Side-chain changes in a minibinder against a fimbrin calponin-homology domain

The starting design is a 72-residue minibinder of four helices, set against a mostly helical face of a calponin-homology domain from Schizosaccharomyces pombe fimbrin. Every structure and binding outcome here comes from computed prediction rather than measurement.

Target sequence: EREARVFTLWLNSLDVTPSIHDFFNNLRDGLILLQAYDKITPNTVNWKKVNKAPASGDEMMRFKAVENCNYAVDLGKNQGFSLVGIQGADITDGSRTLTLALVWQMMRMNI

Starting design: NDLENKFSYTLEERVRLVIEAIEDVLADLDSPALLAVYDYEAKKRGISVEEAKAEFREIMSIYLRIAQAYFN

In silico complex, binder last:
């Protein structure tokens, strides 16, 4: 998964929390992607709309994770990303191709 | 030896890991995962797979040069 390693190291360089150690799994709840948008362009994310990580440390419920990822996809569309055919569920469900396509466009934007 | 242990890495070590990761990807741009992304980009943007691949190579090369500049 050397492709995921490049994107992992890049996202971690933005000081997202928690740090990524399992790329596709760690992105499923959308929280890291949303942080990345804010790190690249401050005030991009309205954090009042974001479902927070459970205080228990348990995995976020799927429908809440999908809402976060839909928001991340919408923010990308607002930035001019080509995200046709990508939905938040694709990210939450760990789609390799669609998750990589989204993060690649974020890297492109940050150039 | 993994990314979750980053608090033990210096900035210099993190930059070396970035360089190594980019060089590893550039050594084989035709992996199944990358080919799938090129196909997605080509279809949605109306460009060729070769144009998507060239763009990916260019982006990786830019980040490689930025990382390498740390040591100059």
């Amino acid at each position: 998964e050397r492709e995921a390693r490049v994107f992992t190291l890049w996202l971690n360089s933005l000081d997202v929390t928690p740090s990524i150690h399992d790329f596709f799994n760690n992105l499923r709840d959308g929280l890291i992607l949303l942080q990345a948008y804010d790190k690249i362009t401050p005030n991009t994310v309205n954090w009042k709309k974001v479902n927070k990580a459970p205080a228990s440390g348990d995995e976020m419920m799927r429908f809440k994770a999908v809402e976060n990822c839909n928001y991340a996809v919408d923010l990308g569309k607002n930035q001019g990303f080509s995200l046709v055919g990508i939905q938040g569920a694709d990210i939450t469900d760990g789609s390799r191709t669609l998750t990589l396509a989204l993060v690649w466009q974020m890297m492109r934007m940050n150039i | 030896n993994d990314l979750e242990n980053k608090f033990s890495y210096t900035l210099e070590e993190r930059v070396r890991l970035v360089i190594e990761a980019i060089e590893d990807v550039l050594a084989d741009l035709d992996s199944p995962a990358l080919l799938a992304v090129y196909d997605y980009e080509a279809k949605k943007r109306g460009i060729s797979v070769e144009e998507a691949k060239a763009e990916f190579r260019e982006i990786m090369s830019i980040y490689l040069r930025i990382a390498q500049a740390y040591f100059n």

The binder's second helix lies along target R2, R5, V6 and L9, and its first touches target S19. Its third and fourth helices cover the target helix running from T97 to R108, with the third also reaching the target loop around V84. Each trial alters the parent sequence, meaning the best design so far, and a change is carried forward only if it improves predicted binding.

In the first trial, predicted affinity after E55M stands below that of the parent sequence. Binder E55, in the fourth helix, forms a salt bridge with target R108. The variant has no reliable pose, but methionine is uncharged, so loss of that pairing is a likely cause.

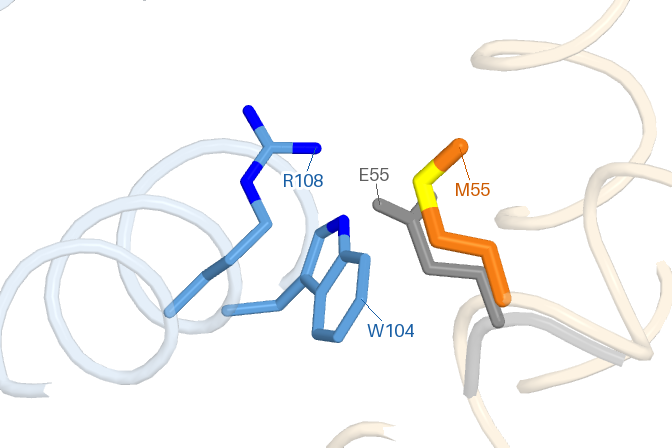
E55M beside target W104 and R108, with the old side chain in gray, the new one in orange and target residues in blue. Here and below, any dashes link polar atoms that lie close in one sampled model; only those that persist from model to model count as bonds in the text.

With E41A, the modelled complex seems more loosely bound. Binder E41 extends from the third helix to lie against target W104. The variant cannot be placed with confidence, though alanine is presumably too short to cover the indole ring as glutamate does.

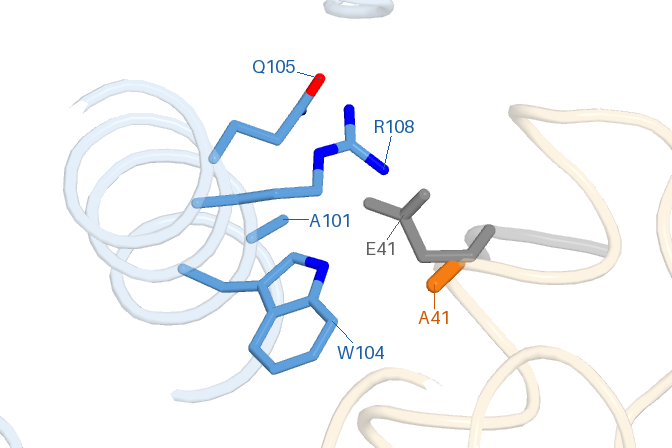
E41A with target A101, W104, Q105 and R108.

For the F56W variant, predicted affinity falls relative to the parent sequence. Binder F56 meets target W104 from the fourth helix. Tryptophan keeps the aromatic character but adds bulk, which may not fit here; the variant's pose is too uncertain to confirm this.

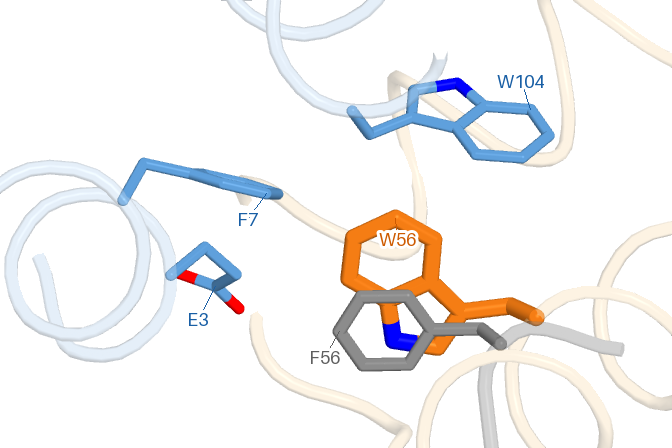
F56W among target E3, F7 and W104.

L17I/I59R is predicted to reduce affinity for the target. Binder L17 only grazes target L9, whereas I59 rests against target W104, R108 and I111. An arginine at 59 would bring positive charge beside target R108, a plausible penalty, but no dependable pose emerges and the two changes cannot be separated.

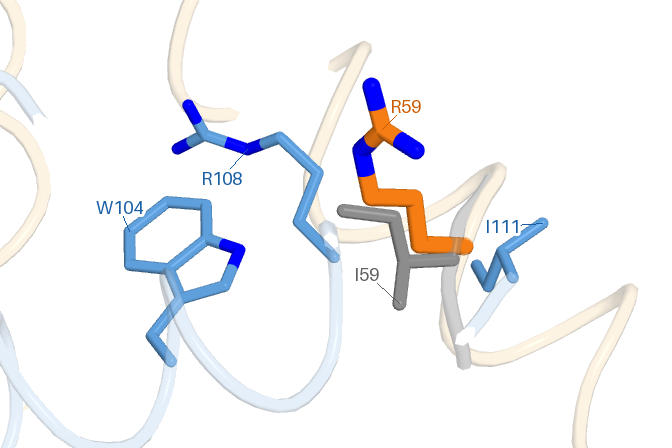
I59R near target W104, R108 and I111, with the variant laid onto the earlier design's pose.

Once Y63A is in the sequence, affinity is expected to be lower. Binder Y63, in the fourth helix, lies against target W10, M107 and I111 and hydrogen-bonds to the M107 backbone. Alanine removes both ring and hydroxyl, probably uncovering this hydrophobic patch, although the variant's placement is unresolved.

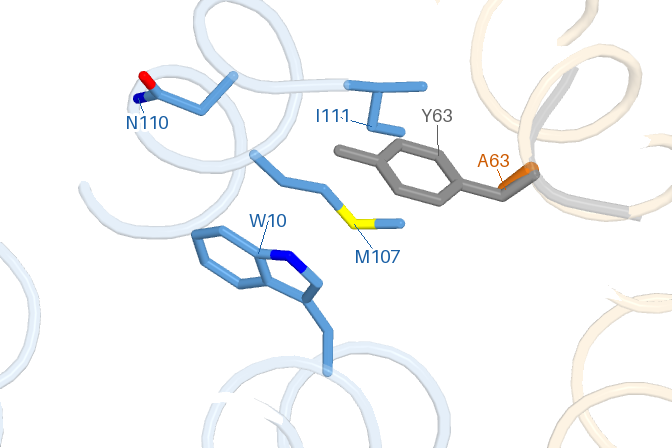
Y63A with target W10, M107, N110 and I111.

Given S31Y/F56L, the variant is expected to fall short of the parent sequence in binding. Binder S31, in a loop, hydrogen-bonds to target E3, while F56 contacts target W104. Tyrosine may crowd the loop, or leucine may cover the tryptophan less well. With both changed and no trustworthy pose, neither can be singled out.

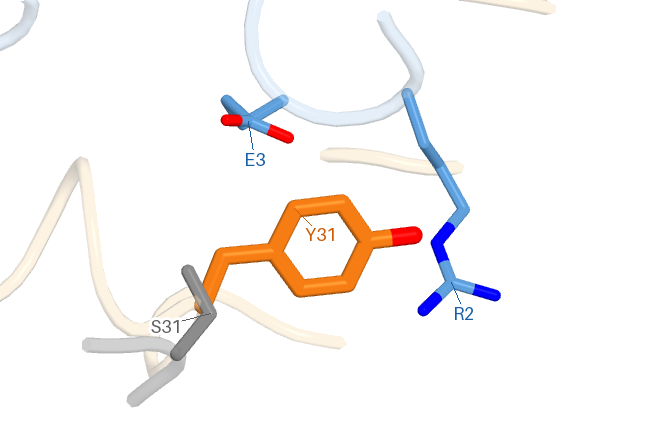
S31Y beside target R2 and E3.

Predicted affinity after L3R stands level with that of the parent sequence. Neither side chain makes a steady contact with the target from this first-helix position. Elsewhere, binder I59 loses its contact with target R108 at no evident cost, and leucine is retained.

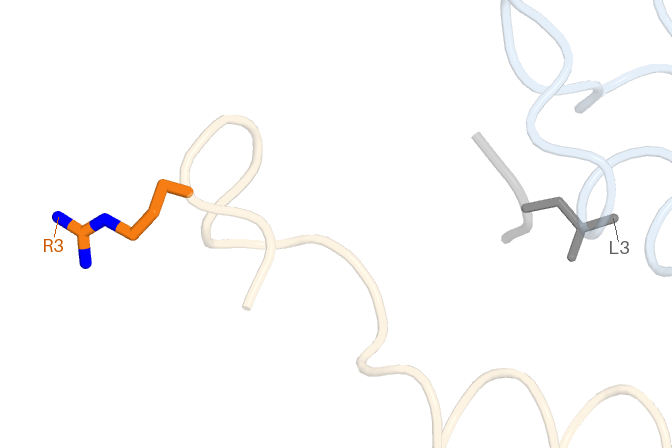
L3R, with the old binder laid onto the new pose and no target residue close enough to draw.

With V25K, the computed complex seems more loosely bound. Binder V25, in the second helix, sits against target R2 and V6. Lysine would put a positive charge next to an arginine and a nonpolar side chain, which probably suits neither, though the variant's arrangement remains uncertain.

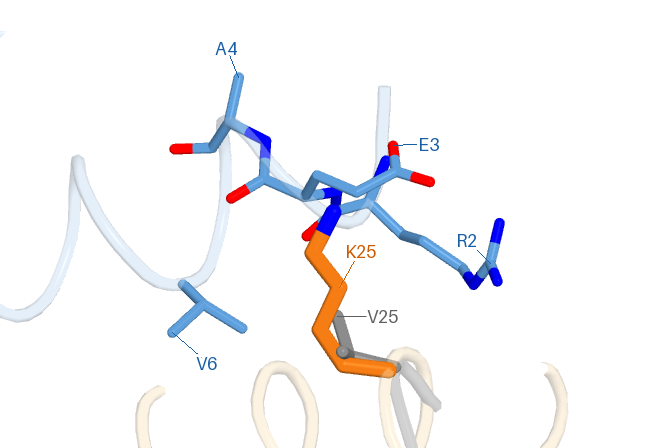
V25K near target R2, E3, A4 and V6, with the variant laid onto the earlier design's pose.

For the V18F variant, predicted affinity rises by a large margin. Valine at this second-helix position reaches only target L9, while phenylalanine contacts target V6, L9, W10 and M107, spanning two helices. The larger side chain appears to occupy space that valine leaves empty. V18F is carried forward.

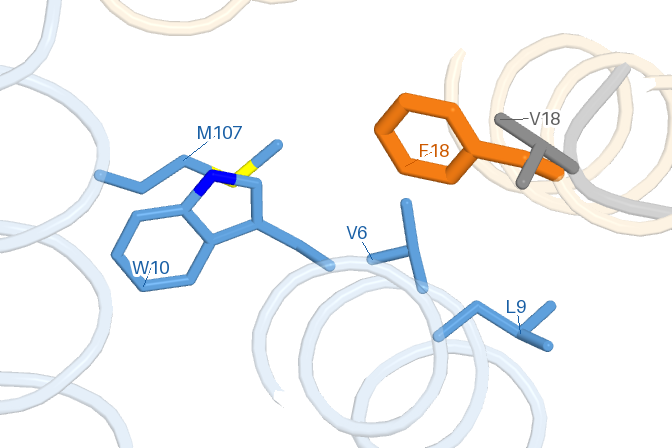
V18F with target V6, L9, W10 and M107.

K44A, compared with the new parent sequence, is predicted to enhance affinity. Binder K44, in the third helix, lies against target V84 and has a backbone hydrogen bond with target S82. Alanine simply rests on S82, and nearby binder Y40 gains packing against target L83 and V84. Removing the long, charged side chain may let the helix settle against this loop. K44A joins the parent sequence.

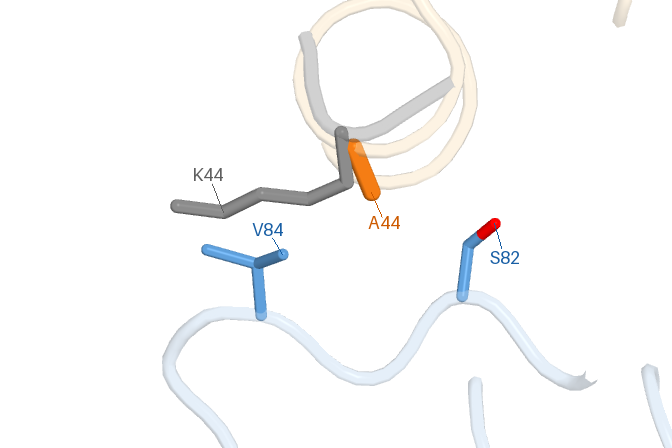
K44A beside target S82 and V84.

Once L35K is in the sequence, affinity is expected to be essentially unchanged. Neither leucine nor lysine at this third-helix position engages the target steadily, which probably explains why adding a charge matters so little. The change is not kept.

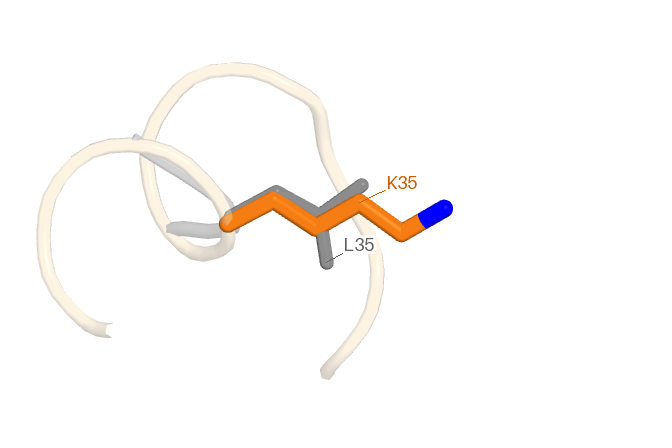
L35K, with no target residue close enough to draw.

Given I66Q, the variant is expected to roughly equal the parent sequence in binding. Binder I66, in the fourth helix, only brushes target I111, and glutamine holds no lasting contact. There seems to be little to lose, and the parent sequence stays as it is.

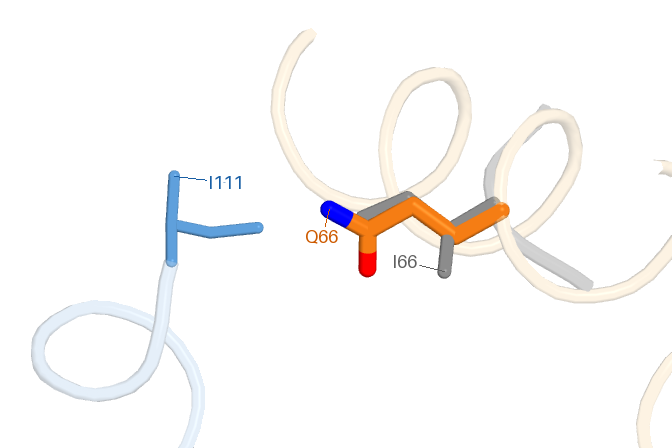
I66Q near target I111.

Computed affinity after A21V stands level with that of the parent sequence. Valine keeps alanine's contacts with target R5 and V6 and adds L9, while binder D24 and D28 gain salt bridges with target R2. However, binder F18 loses target V6, and binder M60 loses target V6 and F7. The gains and losses may cancel, and alanine stays.

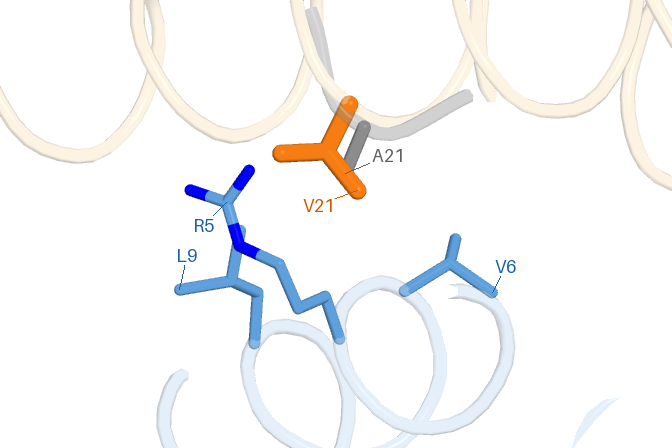
A21V with target R5, V6 and L9.

With F18R, the modelled complex seems about as tightly bound. Arginine keeps target L9 and reaches S13, giving up the ring's contacts with V6, W10 and M107. Binder I22 gains target V6, while binder L17 loses target L9. Since arginine matches phenylalanine, the advantage over valine may lie in reach more than in aromatic character. Phenylalanine remains in the parent sequence.

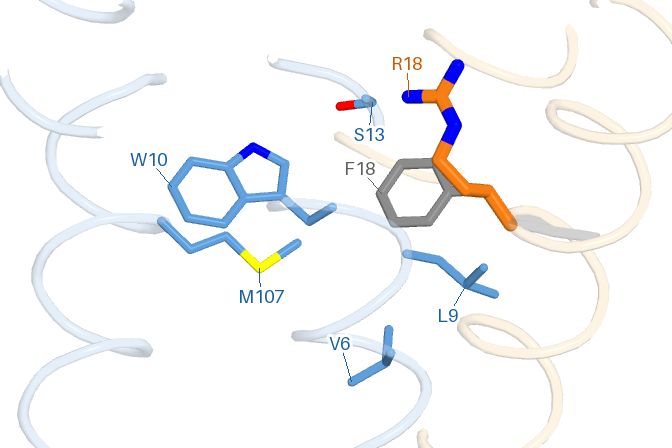
F18R among target V6, L9, W10, S13 and M107.

For the L17M variant, predicted affinity stays level. Binder L17 lies against target L9 in the current parent sequence, and methionine does the same. The two similarly sized hydrophobic side chains appear interchangeable here, and leucine is kept.

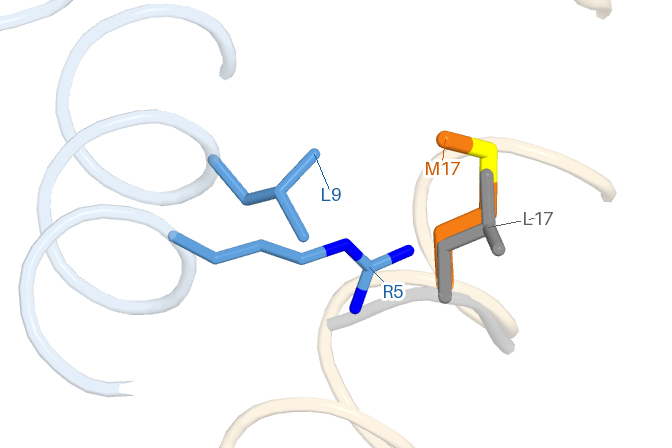
L17M beside target R5 and L9.

E20K/I22V is predicted to preserve affinity for the target. In the binder's second helix, E20 has only marginal contact with target R5, and lysine finds no steady partner. Valine at 22 settles against target V6, which isoleucine hardly reaches, and binder D28 gains packing and a salt bridge with target R2. The contacts do not explain why these additions bring no benefit, and neither change is adopted.

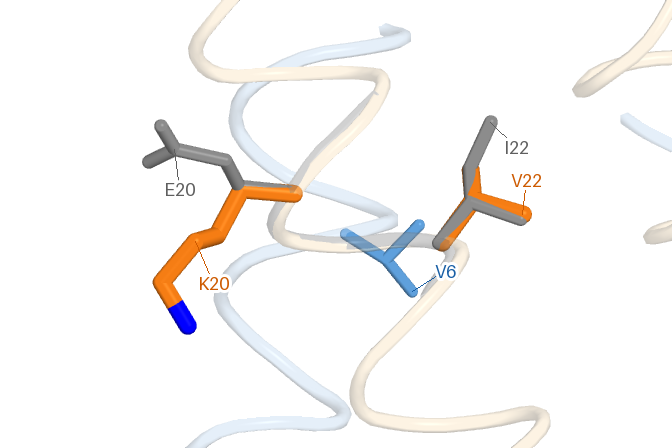
E20K/I22V with target V6.

Once K6Y/I66R is in the sequence, affinity is expected to be higher. Binder K6 hydrogen-bonds to the backbone of target I20, whereas tyrosine lies across target L9, N12 and S19. Arginine at 66 rests against target I111, which isoleucine only skims. The binder's N-terminal end also gains contacts: N1 hydrogen-bonds to the backbone of target H21, D2 forms a salt bridge with target R5, and L3 leans on that same arginine. A better seated first helix may contribute, but neither change is tested alone. Both are carried forward.

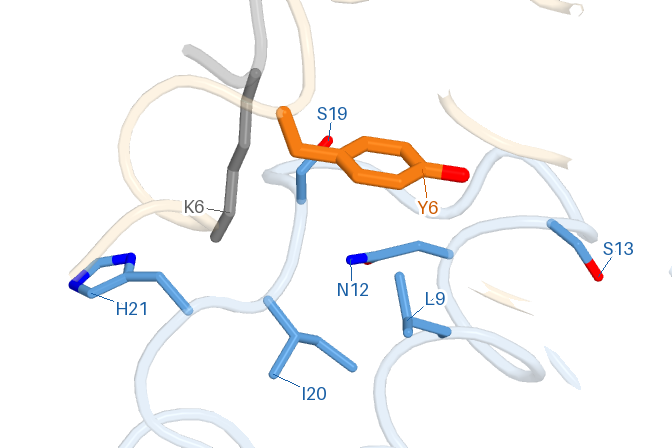
K6Y with target L9, N12, S13, S19, I20 and H21.

Given Y63F, the variant is expected to match the parent sequence in binding. Phenylalanine loses tyrosine's hydrogen bonds to target N110 and the M107 backbone but lies against target W10, M107, N110 and I111. Binder R66 gains a hydrogen bond to the target N110 backbone, which may compensate. Taken with Y63A, this suggests that the ring matters more than the hydroxyl. Tyrosine is retained.

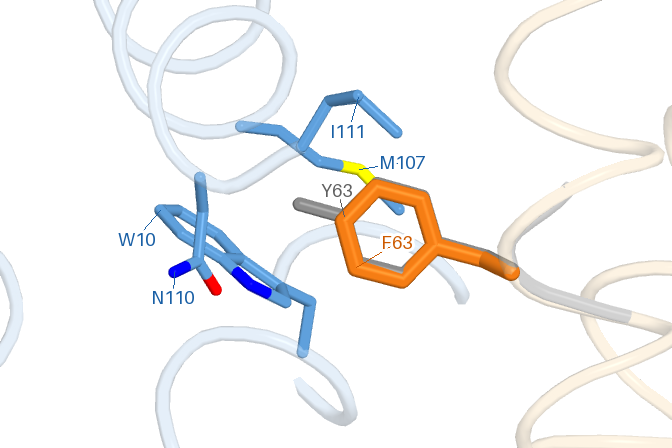
Y63F with target W10, M107, N110 and I111.

Predicted affinity after S31R stands level with that of the parent sequence. Serine hydrogen-bonds to target R2 and E3, whereas arginine loses both bonds and brings like charge close to R2. Binder D24 trades its backbone hydrogen bond and packing with target R2 for a salt bridge, and binder V25 loses contact with that residue. Binder L34 and F56 gain contact with target F7, perhaps offsetting the losses. The change is not kept.

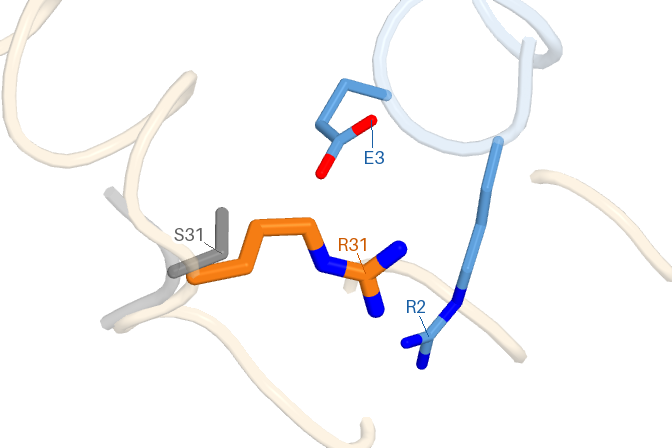
S31R beside target R2 and E3.

The best design overall carries K6Y/V18F/K44A/I66R. It is predicted to bind far better than the starting design, and its interface is modelled with confidence.

Final design: NDLENYFSYTLEERVRLFIEAIEDVLADLDSPALLAVYDYEAKARGISVEEAKAEFREIMSIYLRRAQAYFN

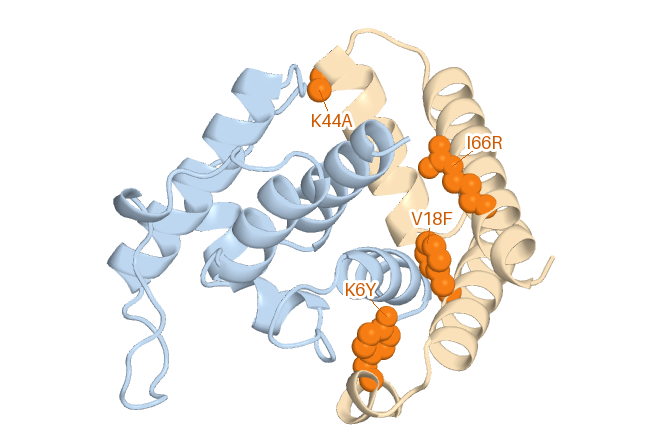
The whole final complex, with the target in pale blue, the binder in pale orange and the side chains that differ from the start as orange spheres.

The predictions favor a binder that covers the hydrophobic surface formed by target V6, L9, W10, W104, M107 and I111. Binder position 18 does best with a large side chain, phenylalanine or arginine, and position 63 with an aromatic ring, with or without a hydroxyl. Around target W104, the favored arrangement has binder F56, I59 and M60 supplying nonpolar packing, while binder E41 and E55 pair with target R108. At the target loop from S82 to V84, a small residue at binder position 44 is preferred alongside Y40. Tyrosine at 6 and arginine at 66 are favored as a pair.

The predictions disfavor alanine at binder position 41 or 63, methionine in place of the acidic E55, tryptophan at 56 and lysine at the nonpolar position 25. Arginine at 59 is also suspect, though it appears only alongside another change. Substitutions at positions with no steady target contact offer little, and added contacts or salt bridges do not by themselves ensure higher predicted affinity.